The surface this nanobody covers is mostly helical, with a hydrophobic patch beside a stretch rich in acidic and polar side chains. It belongs to a protein annotated as recombinase RecA from Ursidibacter maritimus, possibly a single domain of it. Every structure and every effect on binding described here comes from computation, and none has been measured.

Target sequence: MKKFLTVFALTAGFSANVMAADFPKVCEEYFELAAEWLEKSGQQGEVQKAALDVIKQQFAEVPKDAQEEACKQALVEIKKALGK

Starting nanobody: EVQLVESGGGLVQAGGSLRLSCAASGFEGDKYNMYWYRQAPGKEREWVAAISYSGSIHYADSVKGRFTISRDNSKNTVYLQMNSLKPEDTAVYYCNVLDLGPSVIMKFYWGQGTQVTVSS

This is the structural model for those sequences.
């Protein structure tokens, strides 16, 4: 019975390349602050990591120049939200 | 609710032109970036073009000089003018929006896609 869960769920969607995506420095700063924001919103540990990983996976599809521009903007908004 | 409505796809002969539209609604504010992606049969989805809310524009090398992205802020609509179409441009074209507005955490939205078929 456990074969169905193990075979299907574990191999379906994850790639080391997605998890190792190389983002611009301003984007890494944004993701650090996003993790802080999520933690203050009551999401911790594995939940915080999973939610942030989904965001990073989708964002990795954006080309590098557009990533940097988006992260500069997003940094402004999240710093305001965090009182920084 | 956020909605993306794509239109303008169809069948066209090689060398022809099409204009795709993506109308966005339900966003709070105007700080969202818009992208076009495409997926050809049997291939992975690939990015095609981007336009930021501030007006910065980017293209994939395979479409530079043939495709033009633009937006009409009064209609919250982005366009993809596709000229000199080739059979290799045959794909489902997807509108994708990155919302950077009042949401602190980035949020992505996808349209349902519109088919573009280029015949020889």
């Amino acid at each position: 019975m456990k074969k169905f869960l193990t075979v299907f769920a574990l191999t379906a969607g994850f790639s080391a390349n997605v998890m190792a995506a190389d983002f611009p420095k301003v984007c890494e700063e944004y993701f650090e602050l996003a993790a802080e924001w999520l933690e203050k919103s009551g999401q911790q540990g594995e939940v915080q990591k999973a939610a942030l990983d989904v965001i990073k996976q989708q964002f990795a599809e954006v080309p590098k120049d557009a990533q940097e521009e988006a992260c500069k903007q997003a940094l402004v908004e999240i710093k305001k939200a965090l009182g920084k | 609710e956020v909605q993306l409505v794509e239109s303008g796809g169809g069948l066209v002969q090689a060398g022809g032109s099409l204009r795709l539209s993506c109308a966005a609604s339900g966003f709070e504010g105007d700080k969202y970036n818009m992208y076009w992606y495409r997926q050809a049969p049997g291939k992975e989805r690939e990015w095609v073009a981007a336009i930021s809310y501030s007006g910065s524009i980017h293209y994939a090398d395979s479409v530079k000089g043939r495709f033009t992205i633009s937006r009409d802020n009064s209609k919250n609509t982005v366009y993809l003018q596709m000229n000199s179409l080739k059979p290799e441009d045959t794909a489902v074209y997807y509108c994708n929006v990155l919302d950077l507005g009042p949401s602190v955490i980035m949020k992505f939205y996808w349209g349902q896609g519109t088919q573009v078929t280029v015949s020889s």

Numbering runs sequentially along each chain, with no antibody scheme. At the start, the binder's CDR3 loop covers the hydrophobic patch, including the target's Tyr30, Trp37, Ile55 and Phe59. CDR2 faces the target's Asp65, Glu69 and Gln73, while CDR1 and the framework meet its Glu61, Val62 and Pro63. Each round makes replacements in the incumbent, the best design so far, and is judged against it.

Round 1. What happens with H58Y in CDR2 and S103D in CDR3?

Prediction: Computed binding goes up, and both replacements enter the incumbent. The binder's His58 only rests against the target's Asp65, whereas Tyr58 also reaches Ala66 and hydrogen-bonds to Glu69. Position 103 has no steady contact before or after. The tyrosine's longer reach is the likelier cause, though the pair is not separated.

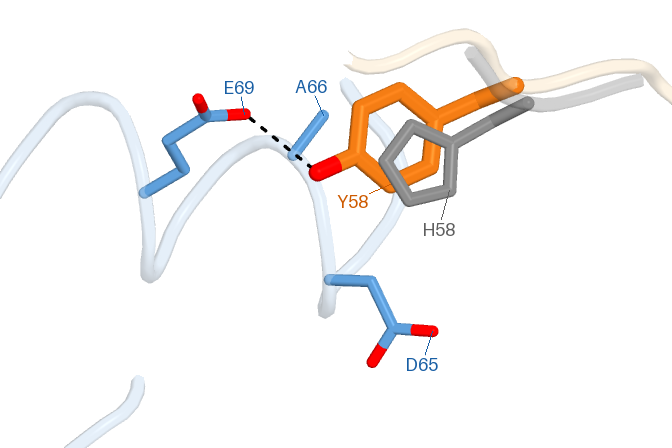
H58Y beside the target's Asp65, Ala66 and Glu69, with the old side chain gray, the new one orange and target residues blue. Each close-up shows one of several predicted models, with close polar atoms joined by dashes; the text counts only contacts that most of the models share.

Round 2. What does L100Y in CDR3 do?

Prediction: Computed binding holds level, and the incumbent stays. The binder's Leu100 lies against the target's Ala70 and Gln73. Tyrosine lies against Gln73 and Ala74, and hydrogen-bonds to Gln73 and the Ala70 backbone. These bonds may only repay the cost of taking polar groups out of water.

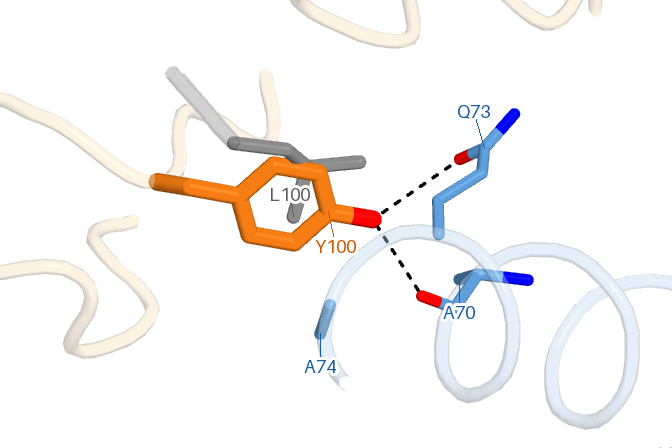
L100Y with the target's Ala70, Gln73 and Ala74.

Round 3. How do S52K and S54T in CDR2 fare together with V104L in CDR3?

Prediction: Computed binding goes down sharply, so all are discarded. The binder's Ser52, Ser54 and Ser56 each hydrogen-bond to the target's Glu69 in the incumbent. Lys52 forms a salt bridge there instead, but the pose shifts and positions 54 and 56 lose their bonds. Leu104 keeps most of valine's contacts, missing the target's Ala81. Disruption of the serine cluster is a plausible cause.

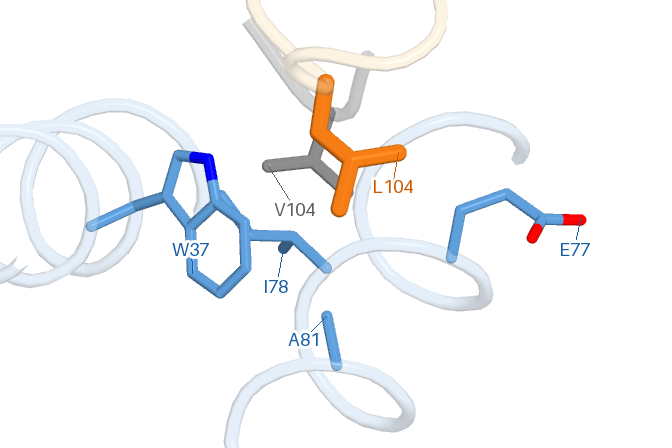
V104L with the target's Trp37, Glu77, Ile78 and Ala81.

Round 4. What follows from S54A and Y58V in CDR2, with L100V in CDR3?

Prediction: There is a large drop in computed binding, and the incumbent stands. The variant cannot be placed reliably on the target, so its contacts are unknown. Ala54 and Val58 lack the hydroxyls that bond to the target's Glu69, and Val100 is shorter than the leucine that meets its Ala70 and Gln73. Any of these could contribute.

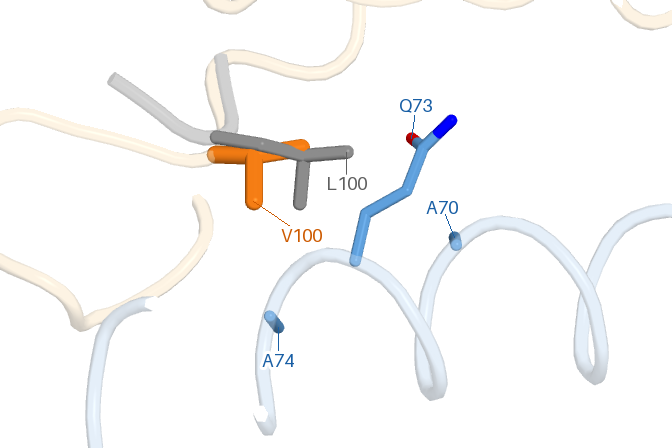
L100V with the target's Ala70, Gln73 and Ala74.

Round 5. Do Y53S in CDR2 and I105M in CDR3 make a difference?

Prediction: Computed binding is essentially unchanged, and neither is kept. The binder's Ser53 hydrogen-bonds to the target's Gln73, which the tyrosine leans on. Met105 fills the same hydrophobic site as isoleucine, among the target's Ala34, Trp37 and Leu38. Both replacements preserve their partners, which may explain the tie.

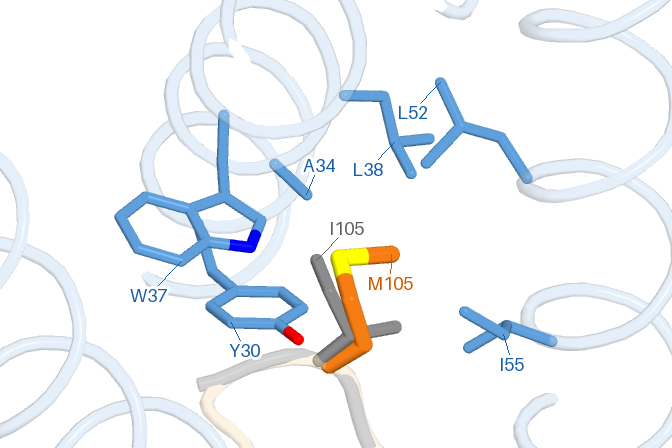
I105M among the target's Tyr30, Ala34, Trp37, Leu38 and Ile55.

Round 6. What comes of Y53T and Y58R, both in CDR2?

Prediction: Computed binding stays about where it is, as does the incumbent. The binder's Thr53 only grazes the target's Gln73. Arg58 keeps tyrosine's contact with the target's Asp65 and Ala66 and forms salt bridges to Asp65 and Glu69. A long, positive side chain seems acceptable here, although a gain at one position could mask a loss at the other.

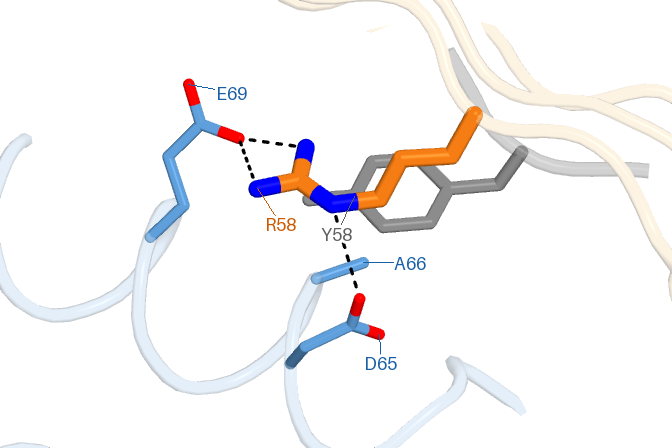
Y58R with the target's Asp65, Ala66 and Glu69.

Round 7. What if S52R in CDR2 accompanies L100Y in CDR3?

Prediction: Computed binding goes down steeply, and the pair is dropped. No trustworthy pose emerges. Because L100Y alone is neutral in this same incumbent, suspicion falls on Arg52. Its charge complements the target's Glu69, but it is probably too large for the place where serine makes a close hydrogen bond.

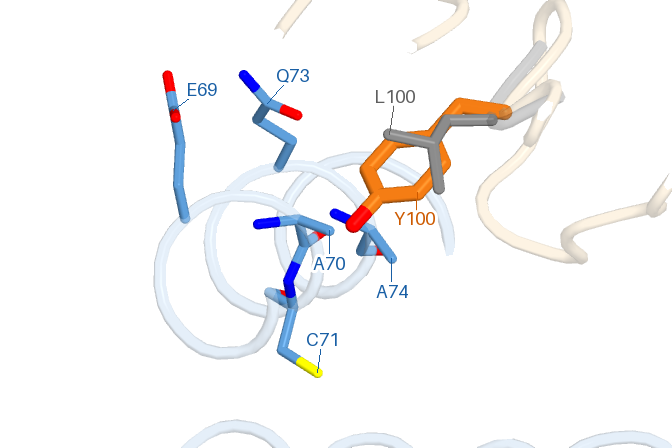
L100Y, with the variant laid onto the earlier design's pose, near the target's Ala70, Gln73 and Ala74.

Round 8. How does the design respond to M34T in CDR1 and V104G in CDR3?

Prediction: Up goes computed binding, and both are carried forward. Binder position 34 has no steady target contact either way. Gly104 gives up valine's contacts with the target's Trp37, Glu77, Ile78 and Ala81 but retains the backbone hydrogen bond to Tyr30. The binder's Asp103 now settles against that tryptophan. Glycine may let the loop fit better, but the contacts do not clearly explain the gain, and Thr34 could contribute indirectly.

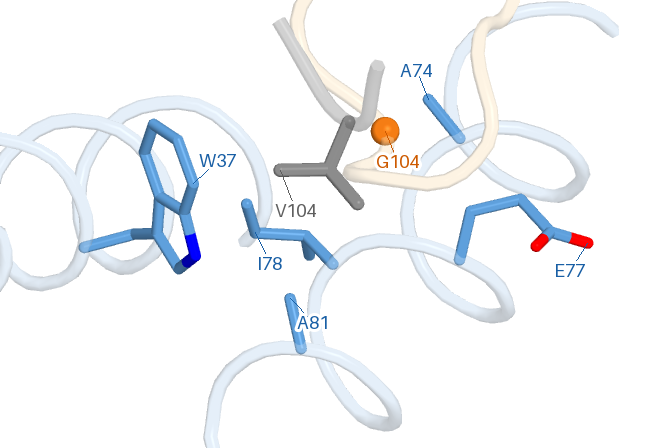
V104G with the target's Trp37, Glu77, Ile78 and Ala81.

Round 9. What about E28T in CDR1 with I105M in CDR3?

Prediction: Computed binding hardly moves, so the incumbent remains. Binder position 28 makes no lasting contact as either residue. Met105 keeps the target's Ala34, Trp37 and Leu38 and loses Ile78. Isoleucine and methionine again look interchangeable in this hydrophobic site.

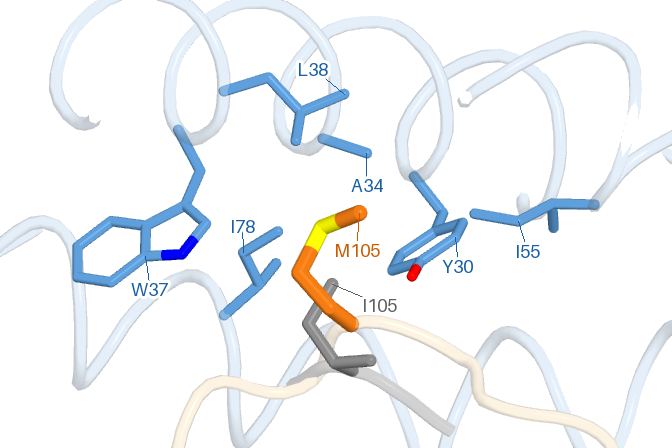
I105M with the target's Ala34, Trp37, Leu38 and Ile78.

Round 10. Where do Y32R in CDR1, with I105M and M106Y in CDR3, take the design?

Prediction: Computed binding goes up, and all three join the incumbent. Binder position 32 has no steady contact before or after, and Met105 behaves as in round 9. Met106 touches the target's Tyr30, Ile55, Phe59 and Cys71, with a backbone bond to Tyr30. Tyr106 keeps only Phe59 of these, but reaches Ala70 and Ala74 and hydrogen-bonds to the Ala70 backbone. A ring with a polar tip plausibly suits this space between helices, though its contribution is not isolated.

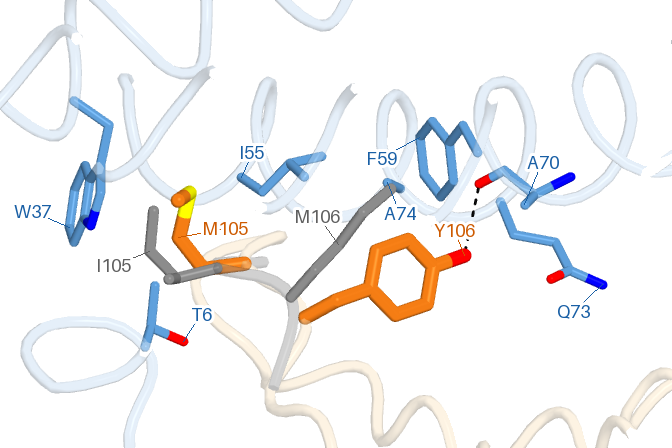
M106Y and I105M, with the old binder laid onto the new pose, near the target's Trp37, Phe59, Ala70 and Ala74.

Round 11. What is the effect of Y58L in CDR2 and L100P in CDR3?

Prediction: Computed binding goes down by a wide margin, and neither survives. The binder's Leu58 still touches the target's Asp65 and Ala66 but cannot hydrogen-bond to Glu69. Pro100 keeps the target's Glu77 while losing Gln73 and Ala74, and the pose moves. The missing hydroxyl and proline's constraint on the loop are both possible causes.

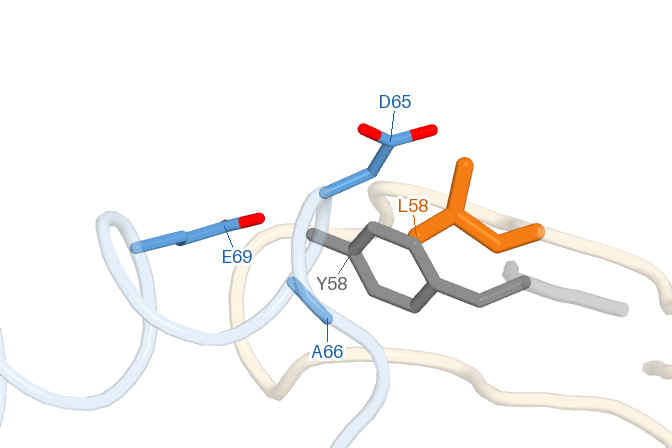
Y58L with the target's Asp65, Ala66 and Glu69.

Round 12. What does F108S in CDR3 do?

Prediction: This replacement sends computed binding up and becomes part of the incumbent. The binder's Phe108 lies against the target's Val54, Ile55 and Gln58, whereas serine simply hydrogen-bonds to Gln58. Meanwhile the binder's Tyr106 gains contact with the target's Tyr30 and Ile55. Removing one ring apparently lets a nearby ring sit deeper.

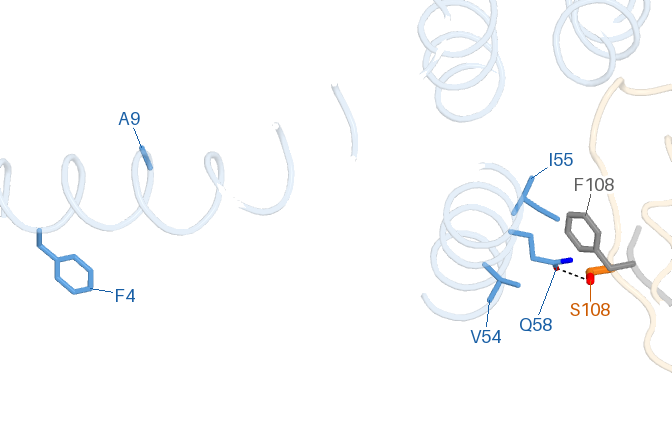
F108S with the target's Val54, Ile55 and Gln58.

Round 13. How does D103L in CDR3 fare?

Prediction: Computed binding goes down heavily, so Asp103 stays. The aspartate both touches and hydrogen-bonds to the target's Trp37, while leucine finds no steady partner. The pose shifts, breaking a salt bridge between the binder's Lys31 and the target's Glu77. Although tryptophan is largely hydrophobic, its ring NH is a hydrogen-bond donor, and an acceptor beside it seems to help hold the loop in place.

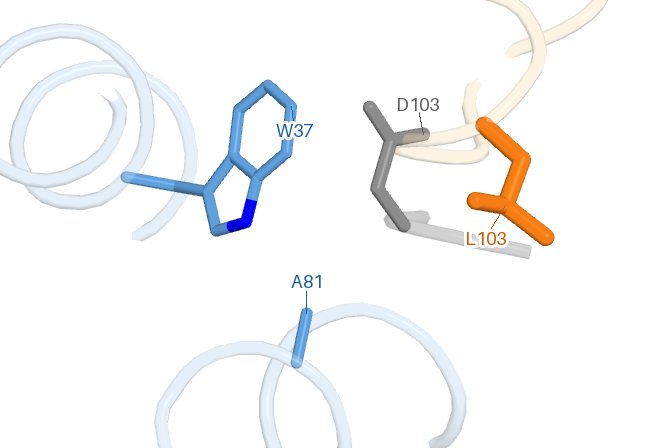
D103L with the target's Trp37 and Ala81.

Round 14. What results from N33V in CDR1, Y53K in CDR2 and G104N in CDR3?

Prediction: The result is a large fall in computed binding, and the incumbent holds. The binder's Val33 loses asparagine's hydrogen bond to the target's Gln73, and Asn104 loses glycine's backbone bond to Tyr30. In the shifted pose, Lys53 leaves the target's Gln73 for a salt bridge with Glu77, while the binder's Lys31 loses its own. The new bridge may therefore add little to offset the lost bonds.

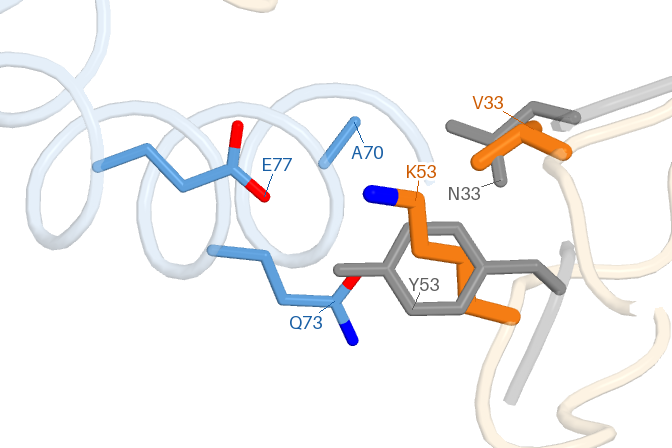
Y53K and N33V with the target's Ala70, Gln73 and Glu77.

Round 15. How do S52K and Y53P, neighbours in CDR2, turn out?

Prediction: Computed binding goes far down, and both are set aside. The binder's Lys52 lies along the target's Glu69 without serine's hydrogen bond to it, bonding instead to the Ala66 backbone. Pro53 still touches the target's Gln73. In CDR3, Asp103 loses its bond to the target's Trp37. A long residue at 52 again looks unsuitable, though proline may also distort CDR2.

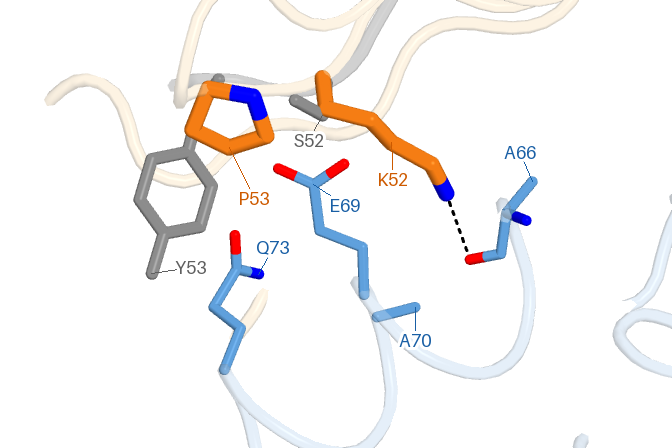
S52K and Y53P, with the old binder laid onto the new pose, beside the target's Ala66, Glu69 and Gln73.

Round 16. What happens with S108W in CDR3?

Prediction: Computed binding goes down, and serine is retained. The binder's Trp108 touches the target's Ile55 but gives up the hydrogen bond to Gln58. Its Tyr106 also loses the target's Tyr30 and Ile55, the very contacts gained in round 12. This supports the idea that a large ring at 108 competes with Tyr106.

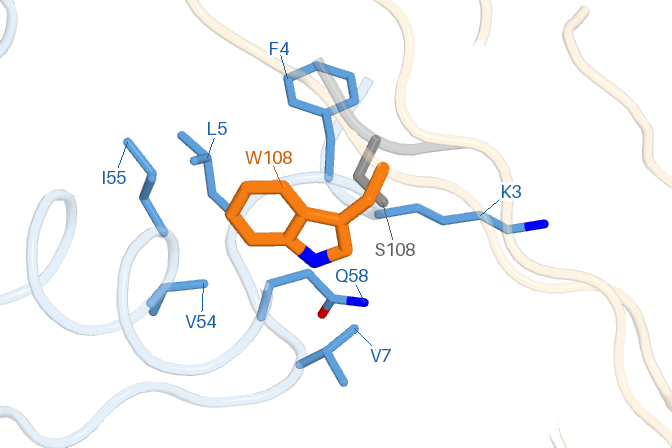
S108W with the target's Val54, Ile55 and Gln58.

Round 17. What do Y53R in CDR2 and Y106K in CDR3 bring?

Prediction: They take computed binding down a long way and are not kept. The binder's Tyr106 spans the target's Tyr30, Ile55, Phe59, Ala70 and Ala74, hydrogen-bonding to Gln73 and the Ala70 backbone. Lysine makes no steady contact, probably because burying its charge there is costly. The pose changes, and Arg53 pairs with the target's Glu77 as the binder's Lys31 lets go, so it may share the blame.

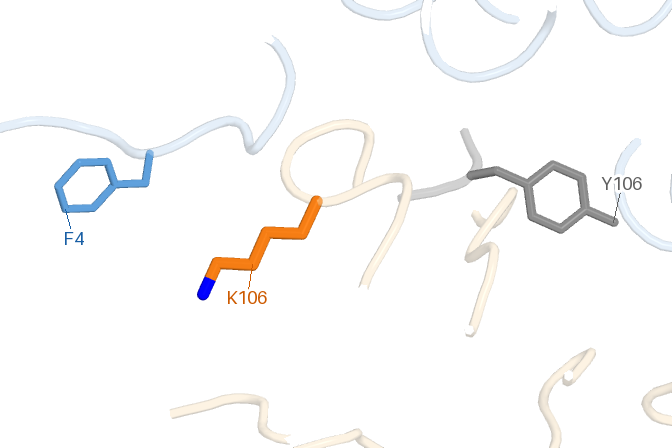
Y106K, with the old binder laid onto the new pose, near the target's Phe4.

Round 18. What comes of S56Y and Y58N in CDR2, plus G104W in CDR3?

Prediction: Computed binding goes down markedly, leaving the incumbent in place. The binder's Tyr56 and Asn58 hydrogen-bond to the target's Asp65 instead of Glu69, and as the pose shifts, Ser52 and Ser54 lose their Glu69 bonds too. Trp104 merely brushes the target's Trp37 and lacks glycine's bond to Tyr30. Bonds to Asp65 seem a poor substitute, though bulk at 104 could also be responsible.

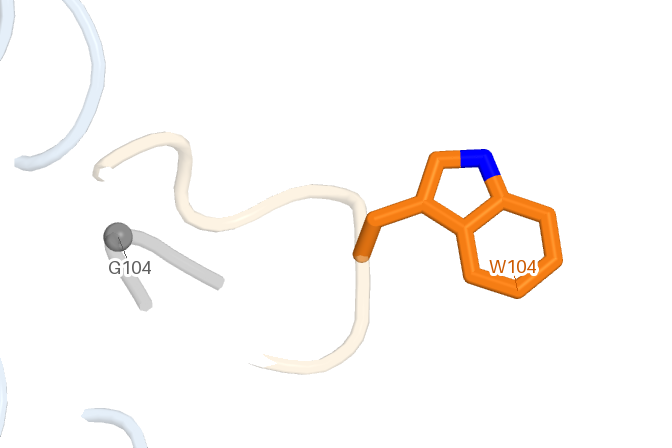
G104W, with the old binder laid onto the new pose and no target residue close enough to be drawn.

Round 19. What is the outcome of L98P and Y106F, both in CDR3?

Prediction: Computed binding goes down severely, and both are rejected. The binder's Pro98 loses leucine's contact with the target's Phe59. Phe106 lacks the hydroxyl for bonding to the target's Ala70 and Gln73, and in the altered pose it lies among Ala34, Leu38, Ala51 and Ile55. The hydroxyl may fix the ring's position, but proline could equally have reshaped the loop.

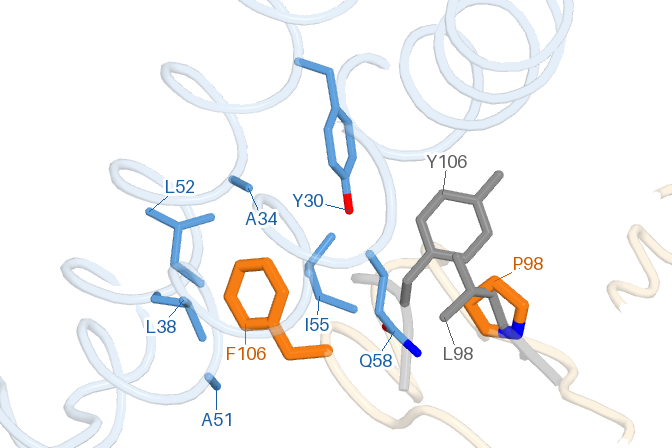
Y106F and L98P with the target's Tyr30, Ala34, Leu38, Ala51 and Ile55.

The best design overall is the incumbent from round 12, carrying Y32R, M34T, H58Y, S103D, V104G, I105M, M106Y and F108S. Its computed binding is far above that of the starting nanobody, and its interface is predicted with confidence.

Final sequence: EVQLVESGGGLVQAGGSLRLSCAASGFEGDKRNTYWYRQAPGKEREWVAAISYSGSIYYADSVKGRFTISRDNSKNTVYLQMNSLKPEDTAVYYCNVLDLGPDGMYKSYWGQGTQVTVSS

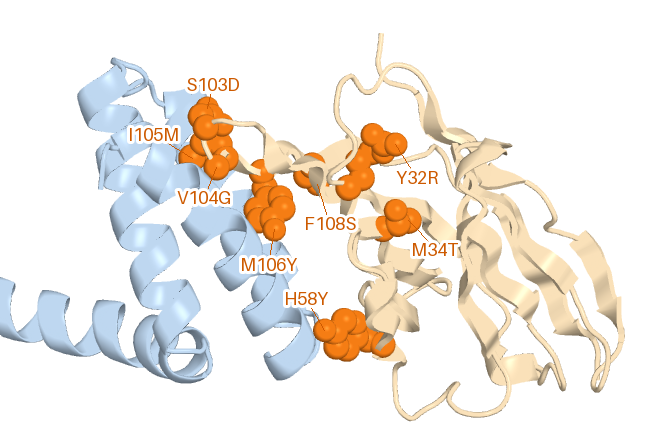
The whole final complex, with the target pale blue, the binder pale orange and side chains that differ from the start as orange spheres.

On the acidic side of this target, the predictions favor small hydroxyl side chains at binder positions 52, 54 and 56, gathered around the target's Glu69. Position 58 suits a long hydrogen-bond donor that reaches the same glutamate, such as tyrosine or perhaps arginine. Position 53 appears to tolerate serine or threonine as well as tyrosine.

On the hydrophobic side, they favor tyrosine at binder position 106, with its ring buried and its hydroxyl bonded, and a small polar residue at 108 that leaves it room. Position 105 takes isoleucine or methionine, glycine suits 104, and aspartate at 103 engages the target's Trp37. Leucine serves at 98 and 100, with tyrosine an alternative at 100. Supporting contacts run from the binder's Lys31, Asn33 and Arg45 to the target's Glu77, Gln73 and Glu61 respectively, and from its Tyr35 and Trp47 to the target's Val62.

The clearest things to avoid, by these predictions, are leucine at binder position 103, large rings at 108 and long basic residues at 52. Weaker evidence, from combined replacements, counts against lysine at 106, lysine or arginine at 53, larger residues at 104, purely nonpolar ones at 58 and prolines at 53, 98 or 100.